Interviewer: The target is the acetolactate synthase small subunit from unclassified Pelagibacteraceae.

Target sequence: MSSSSSVYPSPINAFKQSKRSVLSVIVDNEPGILARIVGLFSGRGYNIEALNVTVVDIENNLSRITIETLGEEKVIRQIIAQLEKLVPVHSATNLAHLKESYEAEICLVKIEFDNEDQDSKILNFADIYRTRTVQKRQHIVVYEISGTSERINKFLDDLNTISGIKVELVRSGPIGLGI

Starting minibinder sequence: HSRIIARQVDLDSVEDAEALFMKAFRAGNFKPVLQQNPPGFRVTIFASEEYEEELDRLIAEFEEEIAQ

Predicted structure:
Amino acid sequence: MSSSSSVYPSPINAFKQSKRSVLSVIVDNEPGILARIVGLFSGRGYNIEALNVTVVDIENNLSRITIETLGEEKVIRQIIAQLEKLVPVHSATNLAHLKESYEAEICLVKIEFDNEDQDSKILNFADIYRTRTVQKRQHIVVYEISGTSERINKFLDDLNTISGIKVELVRSGPIGLGI
Amino acid sequence: HSRIIARQVDLDSVEDAEALFMKAFRAGNFKPVLQQNPPGFRVTIFASEEYEEELDRLIAEFEEEIAQ
């Protein structure tokens, strides 16, 4: 886990000029809409880091698609313009462009440990971040953590300072709402 | 105070990923997440623990459907 090499994974600007964006897209939830949206990102070589869907209006068949991506702001703006041209799309918003927005994510973290020193350090971080214990066994603990993606990342970074533990995780990707 | 569980499925095509995503979404007790993970896709499905057997059955049914 080389921290210095992750800053420059390719010759120019892989992570330096890329910005994390969370997009909120209101759509008619029609067949094939996800494939069309994925195509807009793939066509530009961008990954969808996470995509989730919530029903926002059952009677009018409206859903909110929340998309996390890394990319240059100018290219993300172009993607938003293309999303807005899709017939099922009612609106597309980059939450970073709103005066205020709120973001939340959930993560499940499974930790395997060998001894009481590791257990104590794990418990200390779990308390600091106010995680919820899902399961505890003699050498395994599973936590649920919710909050901003940044808060979840900080918890995972702190766990990484504990030598000799093994961490497995799944995360939902963010949801977000303008205020 | 139900505990949250999750399952992950890696898929080669966007069509399969969308199919699993929508199957889980429409079932009503699950929260799917789609990720591109080149060269393929990953679908993660969250649920309350009381739906664990239903989730495993849903995934098994899906895997049978695409295997034919």

All structures and binding effects here are computed predictions, untested by experiment.

The first candidate changes the binder by Arg3→Pro, Glu18→Asp and Gln35→Arg. What do the old residues touch, and what happens?

Designer: They hydrogen-bond to the target backbone at Val134, Gly32 and Glu49, respectively. Predicted binding is about the same, so the starting design remains the parent. Pro3 and Asp18 only graze the target, while Arg35 keeps the Glu49 bond and adds one to the backbone of target Arg171. Gains and losses may cancel.

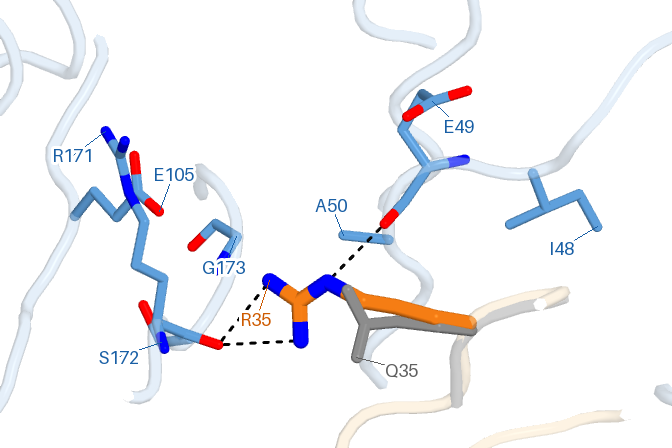
Gln35→Arg near target Glu49, Ala50 and Arg171, with the old side chain gray, the new one orange and target residues blue. Dashes in these pictures mark polar contacts in a single prediction; the text counts only contacts that most of the models share.

Interviewer: What about Arg26→Pro with Phe46→Val?

Designer: Arg26, in the first helix, brushes target Asn29, and Phe46, on the third strand, rests against target Val170, Arg171 and Ser172. Predicted affinity falls sharply, and no reliable bound arrangement emerges. Proline may disrupt the helix, and valine may be too small to replace the ring.

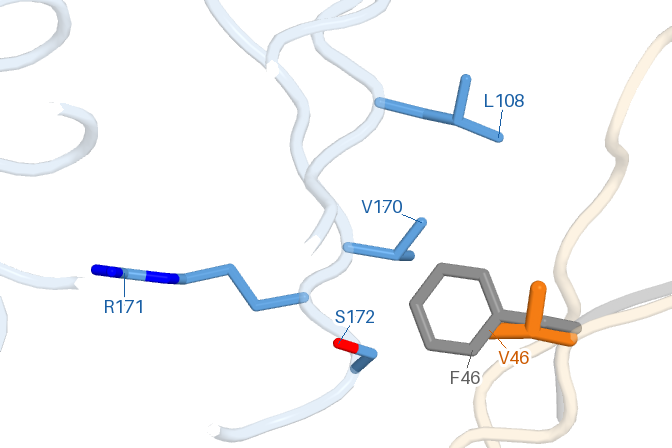
Phe46→Val beside target Leu108, Val170, Arg171 and Ser172.

Interviewer: And Leu34→Phe with Phe41→Val?

Designer: Binder Leu34, on the second strand, touches target Leu51 and pairs with its backbone. Phe41, on the third, contacts target Val38. Predicted binding is stronger, and both changes carry forward. Phe34 keeps the backbone bond and spans target Val38, Ile48 and Leu51, while Val41 makes no steady contact. The new ring may take over this hydrophobic patch from the old one, though neither change is isolated.

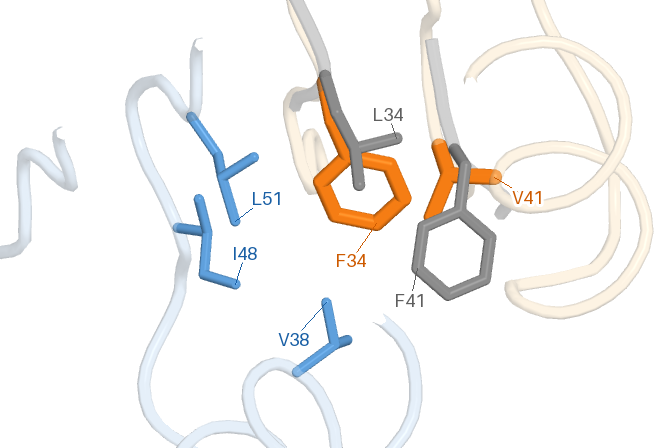
Leu34→Phe and Phe41→Val with target Val38, Ile48 and Leu51.

Interviewer: How does Pro38→Asn fare?

Designer: Binder Pro38 sits in a loop, just reaching target Asn47. The change is predicted to improve binding and joins the parent. Asn38 hydrogen-bonds to the backbone of target Tyr46 and, through both side chain and backbone, to Asn47. Proline has neither a polar side chain nor a backbone NH, which probably explains the gain. Binder Lys31 also picks up a bond to the backbone of target Val53.

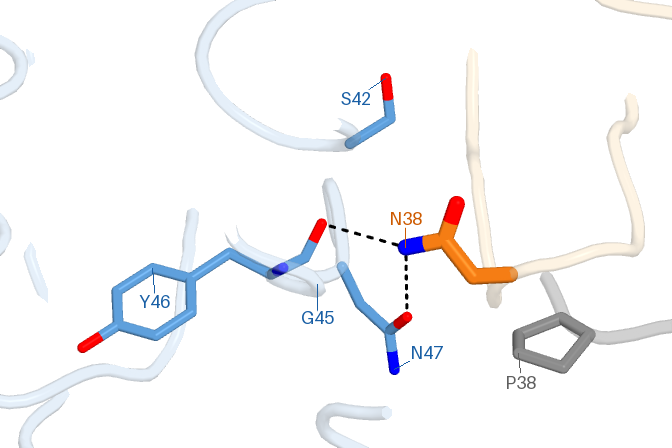
Pro38→Asn near target Tyr46 and Asn47, with the old binder laid onto the new pose.

Interviewer: What comes of His1→Asn, Arg3→Val and Phe46→Met?

Designer: His1 skims target Arg132, Arg3 bonds to target Val134, and Phe46 covers target Leu108 and Val170 through Ser172. Predicted affinity holds level, and the parent stays. Asn1 has no stable contact, Val3 touches Val134 without the bond, and Met46 keeps only Leu108 and Ser172. Binder Ile4 gains contact with Leu108, perhaps compensating.

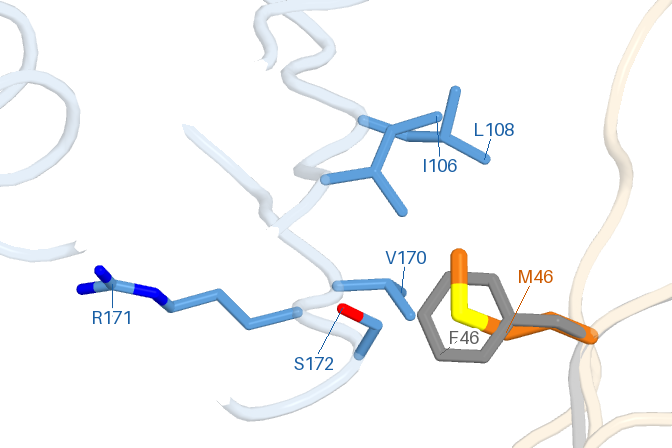
Phe46→Met among target Leu108, Val170, Arg171 and Ser172.

Interviewer: Suppose the changes are Phe34→Val and Asn38→Leu?

Designer: Phe34 lies on the target's Val38 patch, and Asn38 bonds to target Tyr46 and Asn47. Predicted binding is much weaker, with no dependable placement of the binder. Valine probably underfills the patch, and leucine cannot form side-chain hydrogen bonds. Either could contribute.

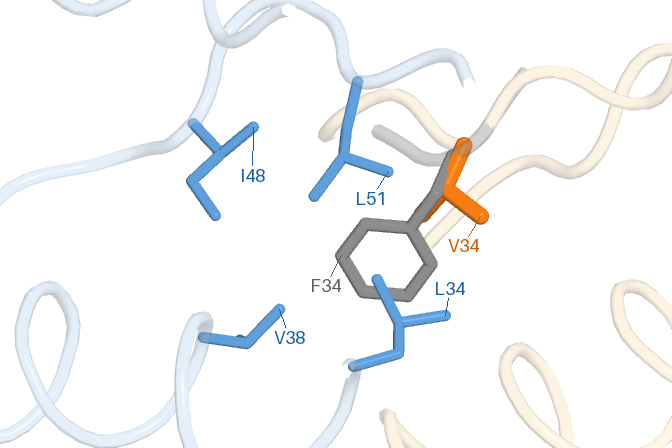
Phe34→Val facing target Leu34, Val38, Ile48 and Leu51.

Interviewer: How about Ala6→Val, Gln35→Thr and Gln36→Phe?

Designer: Ala6, on the first strand, touches target Val170. On the second, Gln35 bonds to the backbone of target Glu49, and Gln36 pairs backbones with target Ile48. The set is predicted to impair binding severely, leaving the contacts uncertain. Added bulk at binder positions 6 and 36 might crowd the interface.

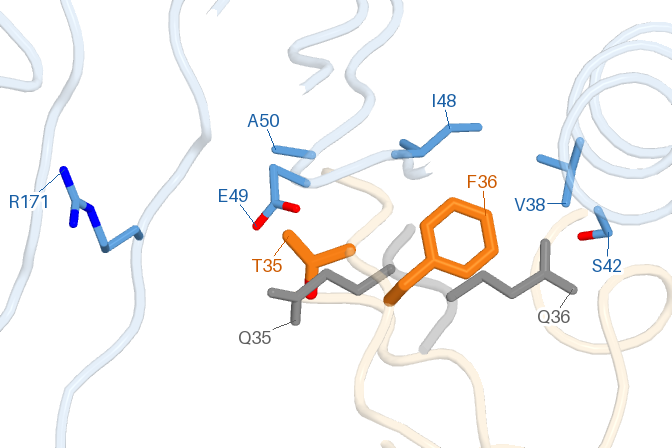
Gln36→Phe and Gln35→Thr near target Ser42, Ile48 and Glu49.

Interviewer: And a candidate with Phe25→Arg, Val33→Phe and Asn38→Thr?

Designer: Phe25, in the first helix, covers target Val53 and Val55. Val33, on the second strand, fits against target Ala50 and Ser172, and Asn38 holds the target's Tyr46 loop. Predicted affinity drops steeply, and the binder has no clear pose. A charge on a hydrophobic surface, a ring in a small space and altered loop bonds are all plausible causes.

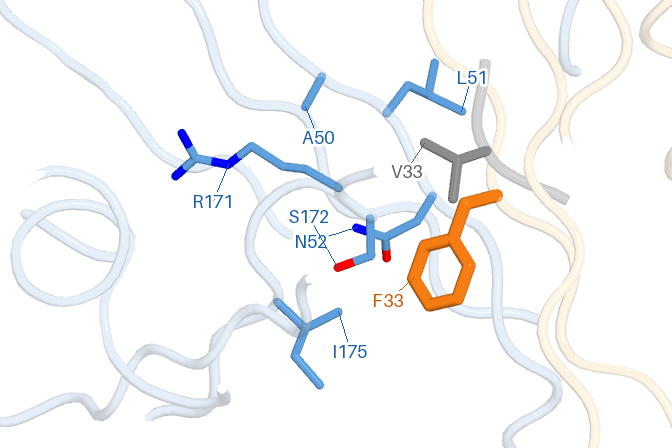
Val33→Phe beside target Ala50, Asn52 and Ser172.

Interviewer: What does Arg3→Lys do alone?

Designer: Arg3, in the binder's opening loop, leans on target Val134 and bonds to its backbone. Predicted binding is essentially unchanged, so the parent keeps arginine. Lysine makes both contacts, as might be expected of another long, positively charged side chain.

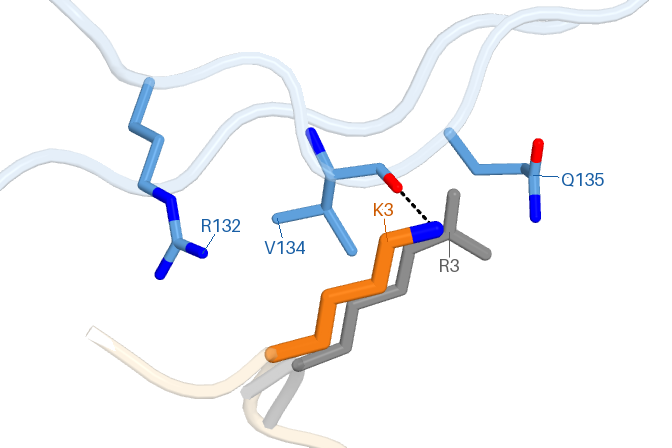
Arg3→Lys with target Arg132, Val134 and Gln135.

Interviewer: And Arg3→Ser together with Phe21→Tyr?

Designer: Arg3 has those same contacts, and Phe21, in the first helix, nestles among target Leu34, Leu51 and Val53. Predicted binding is far weaker. Ser3 hardly reaches the target. Tyr21 loses Leu51 and bonds to the Val53 backbone, while binder Lys31 loses its bond there. Since other replacements for Arg3 appear tolerated, I suspect the hydroxyl shifts the ring in its hydrophobic site, but the pairing leaves that unproven.

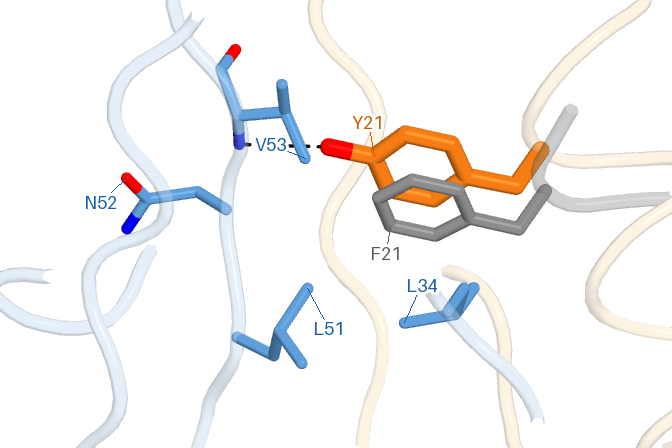
Phe21→Tyr among target Leu34, Leu51, Asn52 and Val53.

Interviewer: What happens with Phe34→Leu, Asn38→Pro and Glu61→Asp?

Designer: Phe34 covers the target's Val38 patch and Asn38 bonds to its Tyr46 loop. Glu61, in the second helix, has no lasting target contact. Predicted affinity falls a long way, and no trustworthy complex emerges. Restoring proline presumably forfeits the loop bonds, and with binder Phe41 already gone, leucine may leave the patch poorly covered.

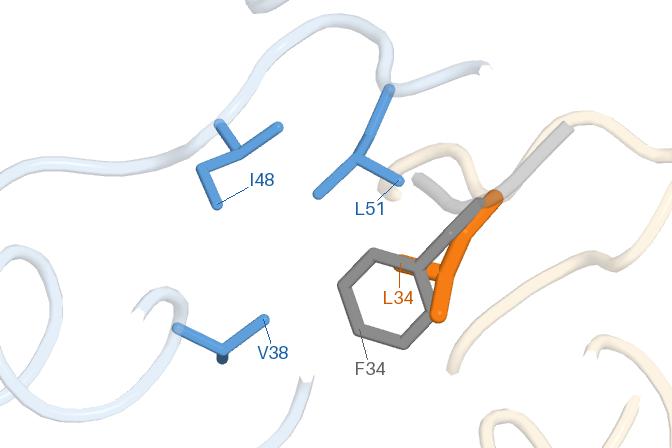
Phe34→Leu against target Val38, Ile48 and Leu51.

Interviewer: What about Asn38→Asp by itself?

Designer: Asn38 hydrogen-bonds with target Tyr46 and Asn47. This change is predicted to impair binding. Asp38 makes no steady contact, and binder Lys31 loses its bond, although Gln36 gains one to the backbone of target Ile48. Aspartate has nearly the same shape but is charged and cannot donate a side-chain hydrogen bond, suggesting that the site prefers a neutral donor.

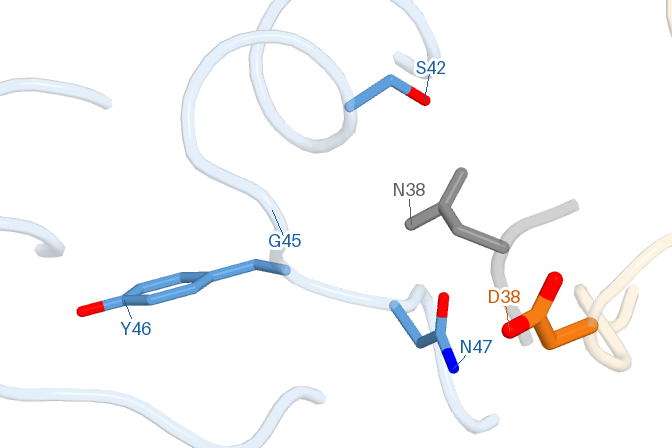
Asn38→Asp near target Gly45, Tyr46 and Asn47.

Interviewer: How do Val33→Gln and Gln36→Ile turn out?

Designer: Val33 contacts target Ala50 and Ser172, and Gln36 pairs with the backbone of target Ile48. Predicted binding is much weaker, without a pose firm enough to read. Glutamine may be too long and polar for valine's place, or branched isoleucine may fit badly where the strands meet.

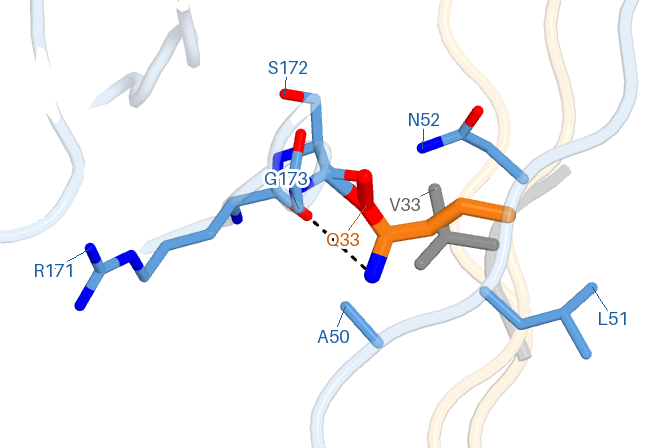
Val33→Gln beside target Ala50, Leu51 and Ser172.

Interviewer: And Met22→Gln, Phe25→Lys and Phe34→Leu?

Designer: Met22, in the first helix, grazes target Asn29. Phe25 lies over target Val53 and Val55, and Phe34 over the target's Val38 patch. Predicted affinity falls heavily, and the binder's position is unresolved. Removing two rings and adding a charge may cost too much hydrophobic contact.

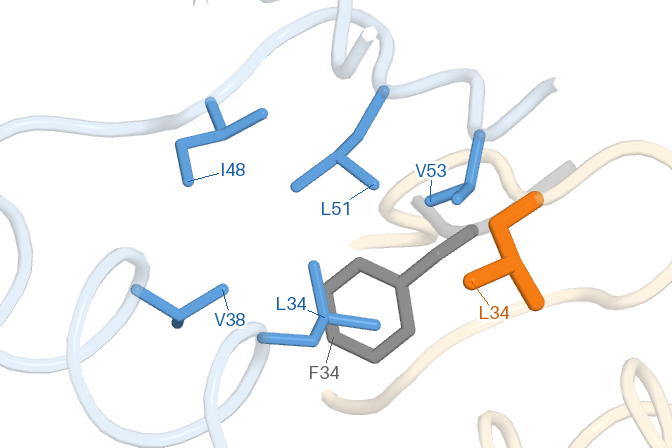
Phe34→Leu with target Leu34, Val38, Ile48, Leu51 and Val53.

Interviewer: What follows from Ala6→Ser, Phe34→Tyr and Gln36→Leu?

Designer: Ala6 meets target Val170, Phe34 sits on the target's Val38 patch, and Gln36 pairs with target Ile48. Together the changes are predicted to impair binding greatly. No reliable contacts are available to explain it, though burying tyrosine's hydroxyl among nonpolar side chains could be costly.

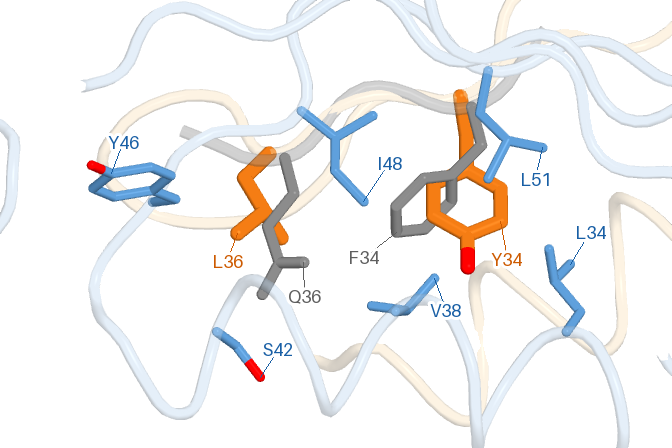
Phe34→Tyr and Gln36→Leu near target Val38, Ser42, Ile48 and Leu51, with the candidate laid onto the parent's pose.

Interviewer: Does Ser2→Asp make a difference?

Designer: Ser2, in the opening loop, lightly touches target Arg132. Predicted affinity stays about level, and the parent is retained. Asp2 bonds to Arg132 through its own backbone, not its charged side chain, while binder Lys31 loses its bond to target Val53. That may be an even trade.

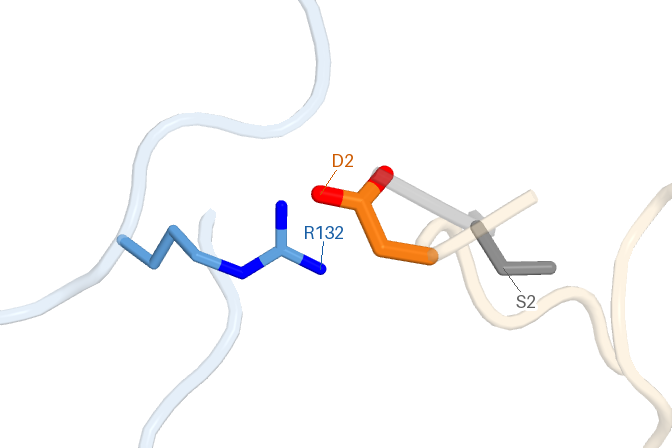
Ser2→Asp beside target Arg132.

Interviewer: What about Glu18→Ile, Lys31→Phe and Phe34→Leu?

Designer: Glu18, in the first helix, touches target Leu34 and Ala35 and bonds to the latter's backbone. Lys31, on the second strand, bonds to target Val53, and Phe34 covers target Val38, Ile48 and Leu51. Predicted affinity rises, making this candidate the parent.

Ile18 contacts target Leu34, Ala35 and Val38, and Phe31 rests on target Asn52. Binder Leu34 touches Ile48 and keeps the Leu51 backbone bond. Binder Phe21, Met22 and Gln36 gain packing against target Asn52, Leu34 and Ile48, respectively, while binder Val14 loses Val38. Ile18 may supply the Val38 coverage that leucine lacks, which would fit the poorer candidates carrying Phe34→Leu, but no single change can take the credit.

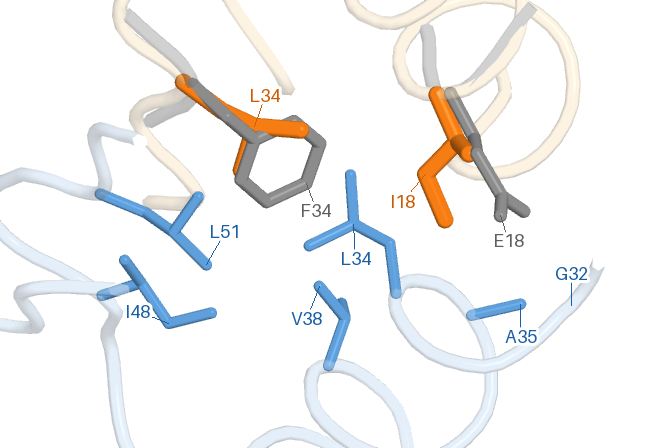
Glu18→Ile and Phe34→Leu with target Leu34, Ala35, Val38, Ile48 and Leu51.

Interviewer: Which design is best overall?

Designer: This parent, which differs from the start by Glu18→Ile, Lys31→Phe, Pro38→Asn and Phe41→Val. Its predicted binding is far stronger than the starting design's, and its interface is modeled with confidence.

Final sequence: HSRIIARQVDLDSVEDAIALFMKAFRAGNFFPVLQQNNPGVRVTIFASEEYEEELDRLIAEFEEEIAQ

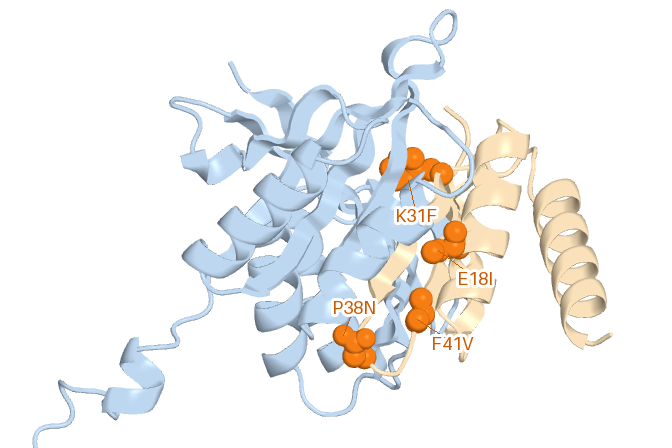
The whole final complex, with the target pale blue, the binder pale orange and side chains that differ from the start as orange spheres.

Interviewer: So what does this target want from a binder?

Designer: The predictions favor a strand whose positions 34 and 36 pair with the backbone of target Leu51 and Ile48, followed by asparagine at 38 to bond with target Tyr46 and Asn47. That asparagine has the clearest support, since it outperforms both proline and aspartate in single changes. Along the binder strand, the favored designs have a small valine at 33, glutamine at 36, and phenylalanine or leucine at 34, with leucine apparently needing another residue to cover target Val38.

They also favor a hydrophobic helix face, with binder Ile18, Phe21 and Phe25 spread over target Leu34, Val38, Leu51, Val53 and Val55. Binder Phe31 rests on target Asn52, and a large nonpolar residue at 46 lies by target Leu108 and Ser172. The binder's first three positions appear forgiving.

The predictions argue against proline or aspartate at binder position 38. More tentatively, because these changes come in groups, they disfavor tyrosine at 21 or 34, positive charge at 25, proline at 26, larger residues at 33, valine at 34 or 46, and hydrophobic replacements at 36.